A minibinder against the preprotein translocase subunit SecB

The target was SecB from Prevotellaceae, or possibly one domain of it, with this sequence: MKSDINIEYGIIELQEESYKFNYDIDLSQLDKAKLEFQFEHNISVSTQPEGIIITMRVHLMYNAEEVILQGVRAVFAVKPFHNFVNEIQEDGFEVTNPSLIDTFISVCIGAIRGMLAKNLKGTPIESVVLPLVPMKVISANSTKKRK

The starting design was a minibinder of 83 residues: GLFNPLGLIPPDLKRRLDEVMDEINAERGLSREDVRQRILDRFGDEDVEVVVTSEGEVFVVFERDGKRSLVILPLKRPEELKN

The predicted pose of the binder on its target:
Amino acid sequence: MKSDINIEYGIIELQEESYKFNYDIDLSQLDKAKLEFQFEHNISVSTQPEGIIITMRVHLMYNAEEVILQGVRAVFAVKPFHNFVNEIQEDGFEVTNPSLIDTFISVCIGAIRGMLAKNLKGTPIESVVLPLVPMKVISANSTKKRK
Amino acid sequence: GLFNPLGLIPPDLKRRLDEVMDEINAERGLSREDVRQRILDRFGDEDVEVVVTSEGEVFVVFERDGKRSLVILPLKRPEELKN
């Protein structure tokens, strides 16, 4: 009977992938209504060691110019790995529990929020915080369907 | 299933988003649903999702050619936002 196999997971790596602050932008008259965040991520599979790799970058824009780039790289162990990752192909992979990927994404967002809080200390935008992100807008397992 | 990556917003969508946000921010007394619907209406030709929080945070997700973009923008006067 295979239906009750437990999946265990953990973090193997969690590293700042990048940080850039554009000091050329004039923030002395900051209008917080002109700040915006944009996200990038890539999710892939590692086979040696077995794990899920997430690279995520957040871009803080001010008046259409990038003020901050903050990136994180994380590697998650999942055991038993082949009970989680079903197929690995050139253009992607499939998993048995997509909600676990959403959990890993949430960990990365939290890490970026913490890194930004540290990195922005002493800057004119020290008070800026990456807001809470609803899972429905960030979930990696979205398919093309009506809402 | 396969995972849709998040990437930066295409410039043409960014210009249109900025235009509708300017129009929204020029008005007062809008509700969260008013803001959401204005954005949805402006992007009727695109695959878009919008969430507006009670704190005046606007989350906009575009999907085009199998790629998603997430932009988070504040409303100018979140304290005036209605229900």

The site centred on a target strand running from Leu35 to His41. The binder's third strand paired with it through backbone hydrogen bonds to target Phe37 and Phe39, while its N-terminal loop bonded to target His41 and reached toward target Phe93, Val95 and Ile101. The binder's sheet also covered the target segment from Pro131 to Val137, and its first helix lay beside target Glu36. All structures and binding effects described here were computed, and experiments would be needed to confirm them. Each variant was compared with the parent sequence, meaning the best design up to that point.

With Glu19Ala/Leu73Arg, predicted affinity rose. Leu73, on the binder's third strand, had rested against target Glu36 without answering its charge. Arginine kept that contact and added a salt bridge. Binder position 19, in the first helix, had no lasting contact in either form, so the new charge pair was the likelier source of the gain. This variant became the parent sequence.

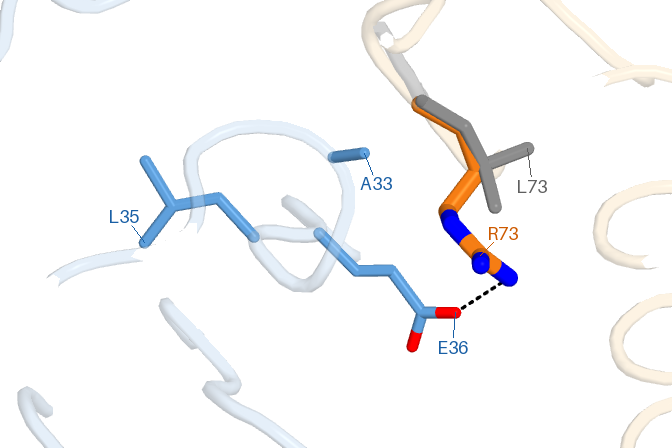
Leu73Arg beside target Ala33, Leu35 and Glu36, with the old side chain in gray, the new one in orange and target residues in blue. Here and below, any dashes link polar atoms that lie close in one sampled model; some don't hold up in repeat predictions, and the text doesn't count them.

Pro5Ser/Phe59Tyr/Arg68Thr made the modelled interface deteriorate. Phe59, on the binder's second strand, had lain against nonpolar target Val133, Pro134 and Val137. Tyrosine hydrogen-bonded to the backbone of target Leu132 but left both valines. The short Thr68 lost arginine's hydrogen bonds to the target backbone, and binder Leu70 lost its backbone bond to target Phe39. Binder position 5 remained marginal. The losses along the sheet probably outweighed the new bond.

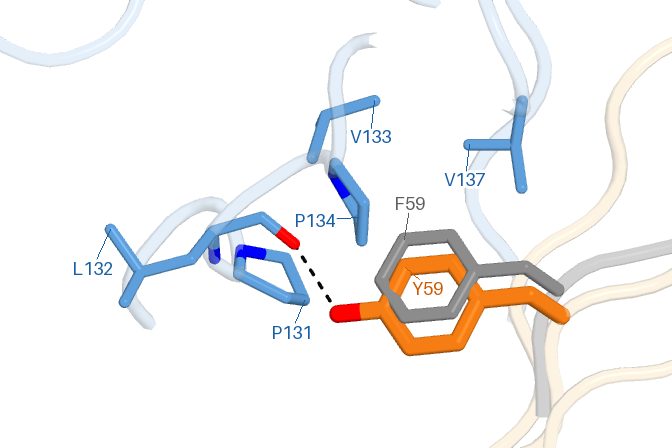
Phe59Tyr against target Pro131 to Pro134 and Val137.

For Leu2Phe/Val51Ala/Ile72Lys, predicted affinity fell. In the binder's loop, Phe2 extended its contacts to target Gln89 and Phe93, but Ala51, on the first strand, scarcely reached target Lys136 and Val137. Binder Lys72 preserved the strand pairing yet lost isoleucine's contact with target Phe39. Placing a charge beside the target's aromatic rings was probably costly as well.

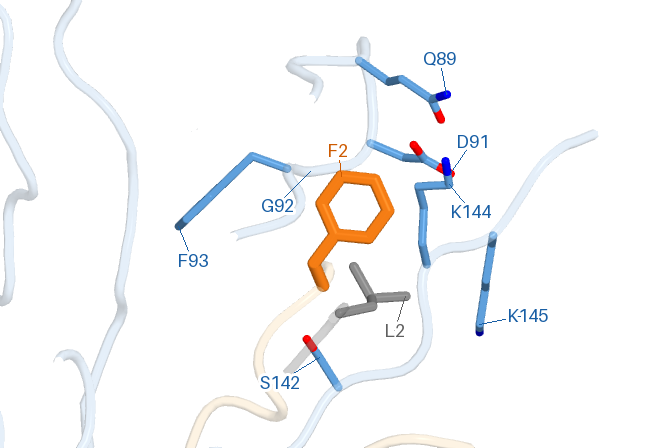
Leu2Phe near target Gln89, Gly92, Phe93 and Ser142.

Phe3Tyr/Glu63Asp/Arg68Gln left predicted affinity about level and was not carried forward. Binder Tyr3 stayed on target Phe93 and met target Val95, Pro98 and Ile101, while binder Asp63 formed a new salt bridge with target Lys144. Binder Gln68 exchanged arginine's bonds to the target backbone for one to target Asn141. The gains and losses may have cancelled.

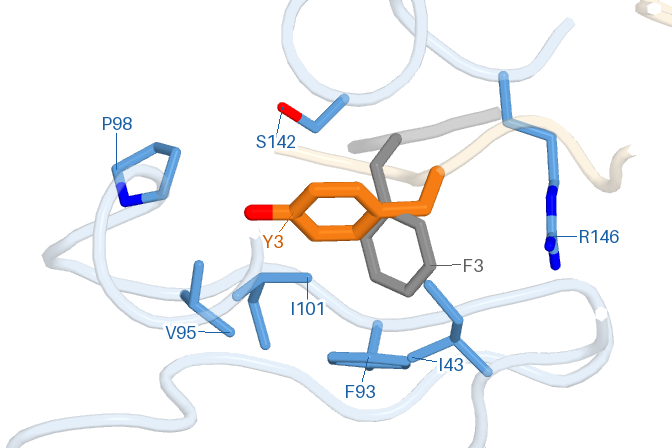
Phe3Tyr among target Phe93, Val95, Pro98 and Ile101.

After Leu2Ile/Leu6Phe, the modelled interface improved. Phe6, in the binder's loop, kept leucine's place along target Phe39, Glu40 and His41 and added a hydrogen bond from its backbone to that histidine. Binder Ile2 gave up the contact with target Gly92, while binder Ile72 gained one with target Pro131. A broad aromatic ring may have seated the loop better, although neither change was tested alone. Both entered the parent sequence.

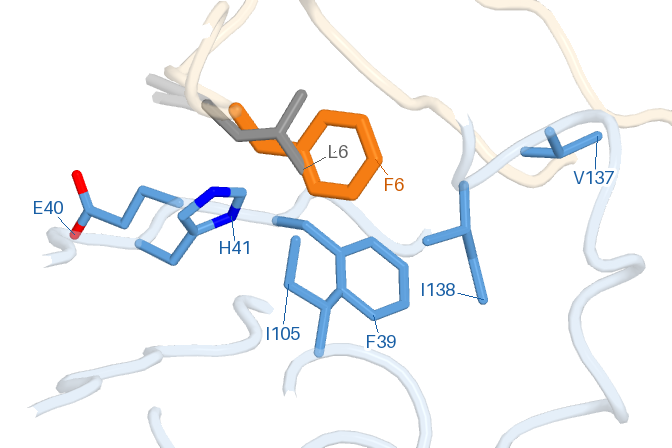
Leu6Phe alongside target Phe39, Glu40 and His41.

Glu57Asp/Arg73Leu/Leu75Ile decreased predicted affinity. Returning binder position 73 to leucine removed the salt bridge with target Glu36, and binder Ile9 lost its backbone hydrogen bond to target Gln38. Binder Asp57 still touched target Pro131, and binder Leu75 had had little contact to lose. The missing arginine was therefore the most plausible cause.

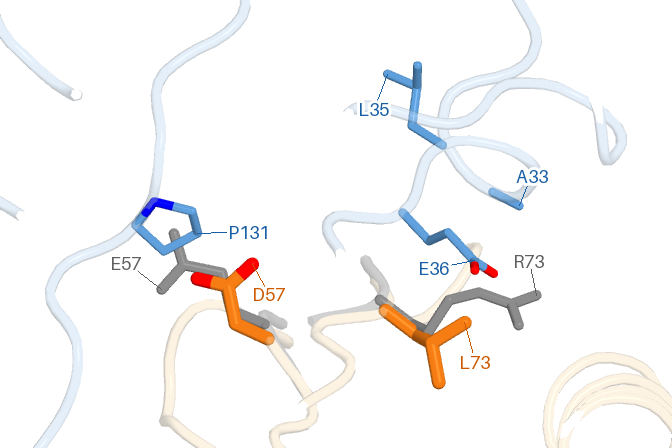
Arg73Leu and Glu57Asp with target Ala33, Leu35, Glu36 and Pro131.

With Phe3Met/Ile72Arg, the modelled interface deteriorated. Binder Phe3 had covered target Phe93, Val95 and Ile101, whereas methionine reached only the first. Binder Arg72 gained a hydrogen bond to the backbone of target Leu35 but, like lysine before it, lost target Phe39. Together the two variants suggested that this aromatic patch preferred a nonpolar partner, though each carried other changes.

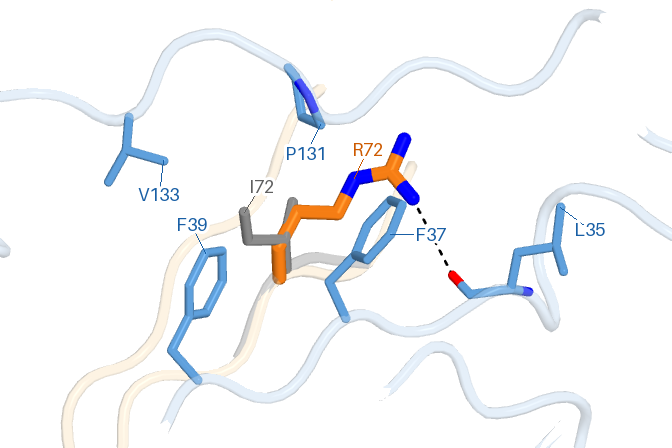
Ile72Arg beside target Leu35, Phe37, Phe39 and Pro131.

Leu8Tyr/Val61Leu/Arg73Trp brought a steep fall in predicted affinity. Binder Trp73 lay against target Glu36 and bonded to the backbone of target Ala33, but its neutral ring could not replace the salt bridge. In the binder's loop, Tyr8 hydrogen-bonded to target His59, while both it and Ile9 lost hold of target Gln38. Binder position 61 only grazed target Val137 in either form. Strand and loop may both have contributed to the decline.

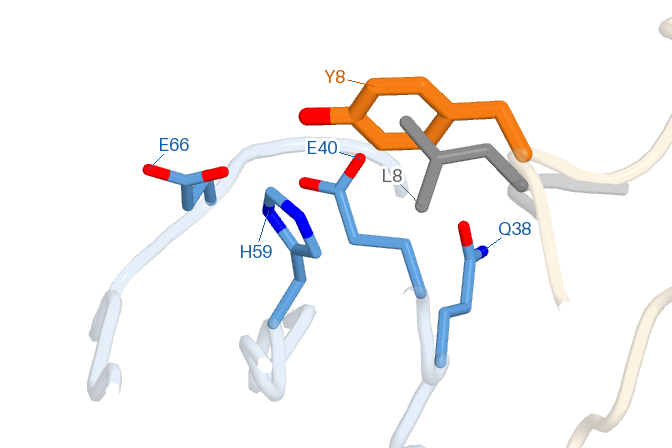
Leu8Tyr near target Gln38, Glu40 and His59.

For Glu49Asp/Arg73Ala, predicted affinity decreased sharply. Each change removed a salt bridge: Asp49, on the binder's first strand, no longer reached target Lys136, and binder Ala73 offered target Glu36 no charge and little surface. The bond from binder Ile9 to target Gln38 also disappeared again. Losing charge pairs on both sides of the sheet probably accounted for the size of the effect.

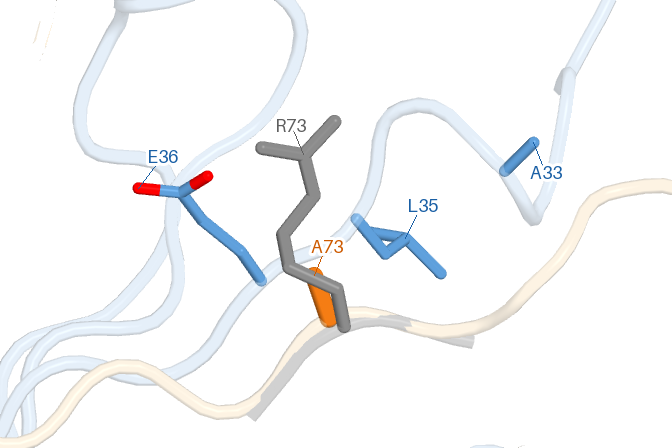
Arg73Ala opposite target Ala33, Leu35 and Glu36.

With Glu49Asp/Val51Glu/Pro74Phe, predicted affinity increased. Binder Asp49 again released target Lys136, but this time binder Glu51 took over the salt bridge while keeping valine's contacts with target Lys136 and Val137. On the binder's third strand, Pro74 had touched only target Leu35, whereas phenylalanine spread across target Lys32, Leu35, Phe37 and Pro131. The relocated charge pair and the fuller cover of this largely nonpolar patch were both plausible contributors. All three changes passed into the parent sequence.

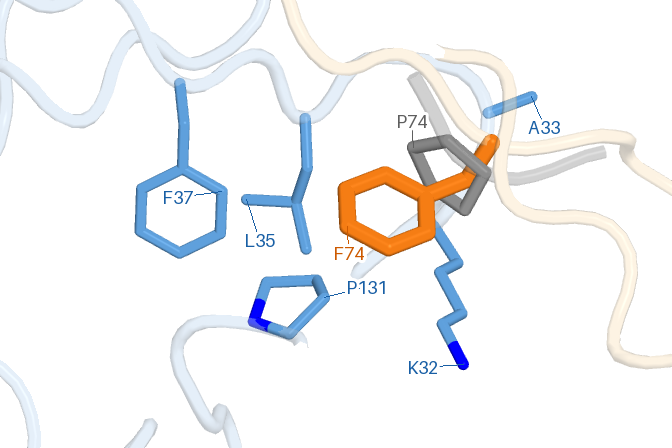
Pro74Phe among target Lys32, Leu35, Phe37 and Pro131.

Ile2Glu/Phe3Lys/Ile9Leu made little difference to predicted affinity, and the parent sequence stood. Binder Lys3 left the nonpolar patch around target Val95 for a salt bridge with target Asp102, while binder Glu2 settled against target Phe93. Binder Leu9 retained the backbone bond to target Gln38. The start of the loop seemed able to trade one set of partners for another.

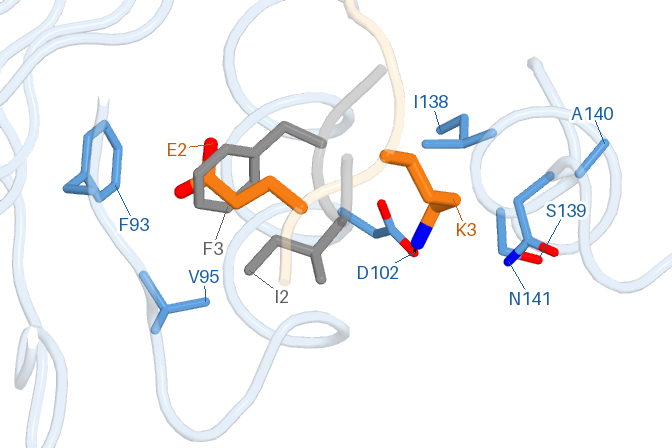
Phe3Lys and Ile2Glu with target Phe93, Val95, Asp102 and Asn141.

On introducing Phe59Tyr/Arg73Lys/Phe74Val, the modelled interface deteriorated markedly. Binder Lys73 preserved the salt bridge with target Glu36, but binder Val74 only skimmed the patch that phenylalanine had covered, losing target Phe37 and Pro131 altogether. Binder Tyr59 once more bonded to the backbone of target Leu132 and left target Val133. The contacts pointed to the two lost phenylalanines, without excluding a cost from the lysine.

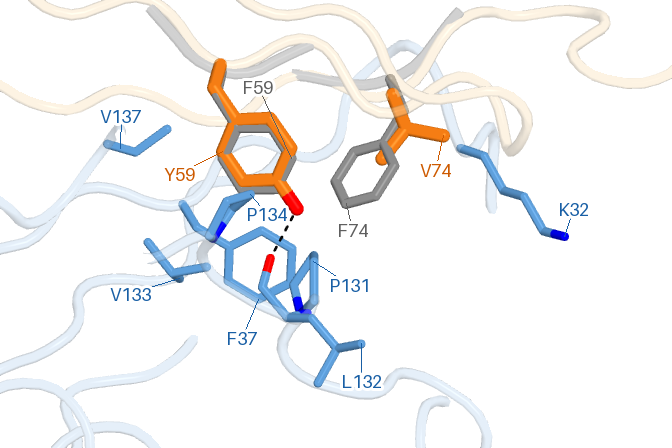
Phe59Tyr and Phe74Val with target Lys32, Phe37, Pro131 to Pro134 and Val137.

After Glu55Leu/Val60Ile/Asp65Asn, predicted affinity was essentially unchanged. These binder positions, two in loops and one on the second strand, made no sustained contact with the target before or after, which fitted the lack of effect. None of the changes was retained.

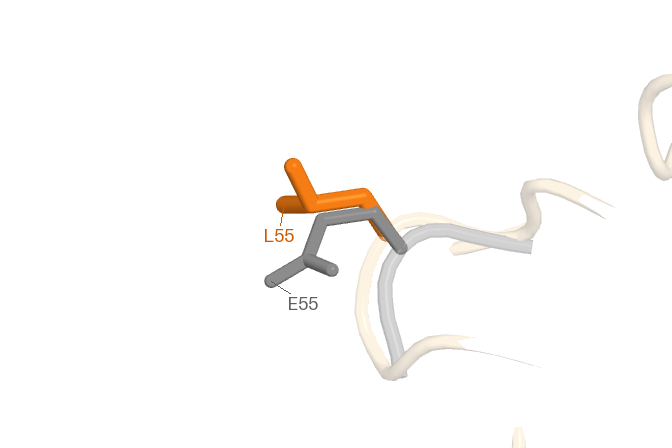
Glu55Leu, with no target residue near enough to be drawn.

Ile2Val/Asp47Tyr held predicted affinity roughly steady and was not adopted. Binder position 2 shifted from target Glu94 to the neighbouring Phe93. In another binder loop, Tyr47 replaced a salt bridge to target Lys144 with a contact to target Arg146. These exchanges near the ends of the two chains apparently mattered little.

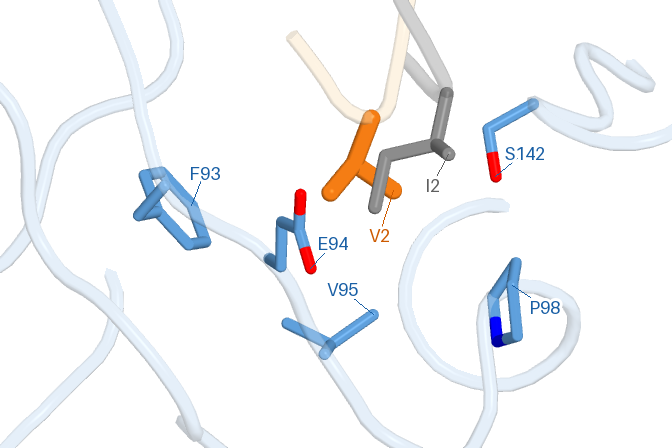
Ile2Val near target Phe93, Glu94 and Val95.

With Phe3Val/Leu70Pro, the modelled interface was about as good as before, and the parent sequence was kept. The smaller binder Val3 touched only target Ile101, and binder Pro70 kept target Phe39 but lost target Val137. Binder Phe6 gained contacts with target Glu40, Met56 and Ile105, perhaps compensating. Proline often disrupts strand pairing, but binder Leu70 already lacked its original backbone bond to the target, which may have limited the cost.

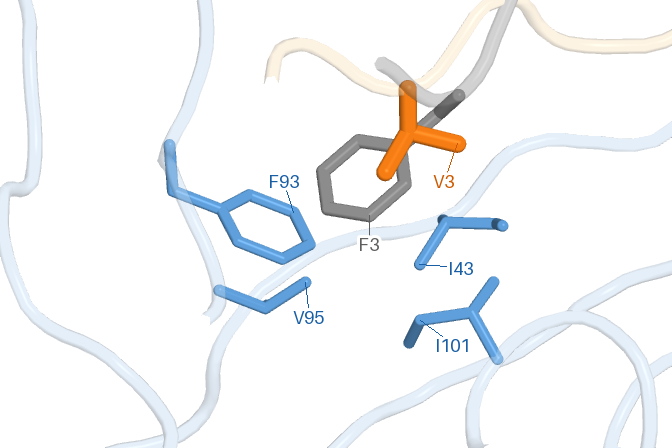
Phe3Val beside target Ile43, Phe93, Val95 and Ile101.

For Val48Trp/Glu51Trp/Phe74Asp, predicted affinity fell. Binder Trp51 still lay against target Lys136 and Val137 but could form no salt bridge. Binder Asp74 touched only target Lys32, abandoning the nonpolar target residues Leu35, Phe37 and Pro131, and binder Trp48 merely brushed the target's tail. Either the lost charge pair or the uncovered patch could have explained the decline.

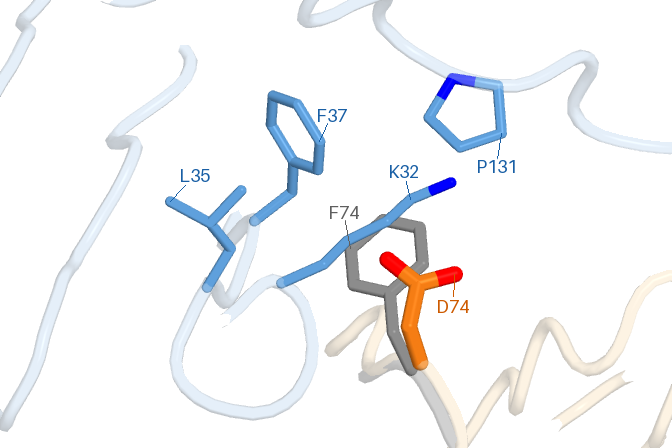
Phe74Asp among target Lys32, Leu35, Phe37 and Pro131.

The best design overall carried Leu2Ile/Leu6Phe/Glu19Ala/Glu49Asp/Val51Glu/Leu73Arg/Pro74Phe. Its modelled interface was greatly improved over the start and was predicted with confidence. Its sequence was: GIFNPFGLIPPDLKRRLDAVMDEINAERGLSREDVRQRILDRFGDEDVDVEVTSEGEVFVVFERDGKRSLVIRFLKRPEELKN

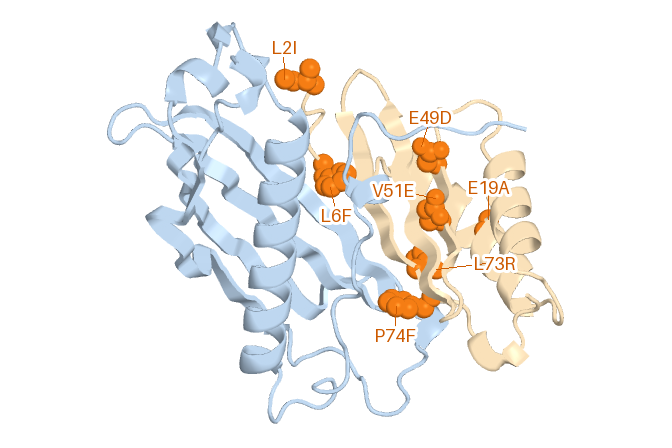
The final complex, with the target in pale blue, the binder in pale orange and side chains that differ from the start as orange spheres.

Against this target, the predictions favored a binder that paired its backbone with target Phe37 and His41 and surrounded those bonds with nonpolar side chains. On the binder, that meant phenylalanine at position 6 and isoleucine at 72 against target Phe39, phenylalanine at 74 over target Leu35, Phe37 and Pro131, and phenylalanine at 59 on target Val133, Pro134 and Val137. They also favored two flanking charge pairs: arginine at binder position 73 for target Glu36, and glutamate at binder position 51 or 49 for target Lys136.

Predicted affinity fell in variants that put a positive charge at binder position 72, a neutral residue at 73, valine or aspartate in place of Phe74, or tyrosine at 59, and in those that left target Lys136 without an acidic partner. Because changes always came in groups, these preferences were inferences from recurring patterns. Binder positions 2, 3, 47 and 70 appeared more tolerant, so the predictions gave priority to covering the nonpolar patches beside the paired strand and matching the charges on either side.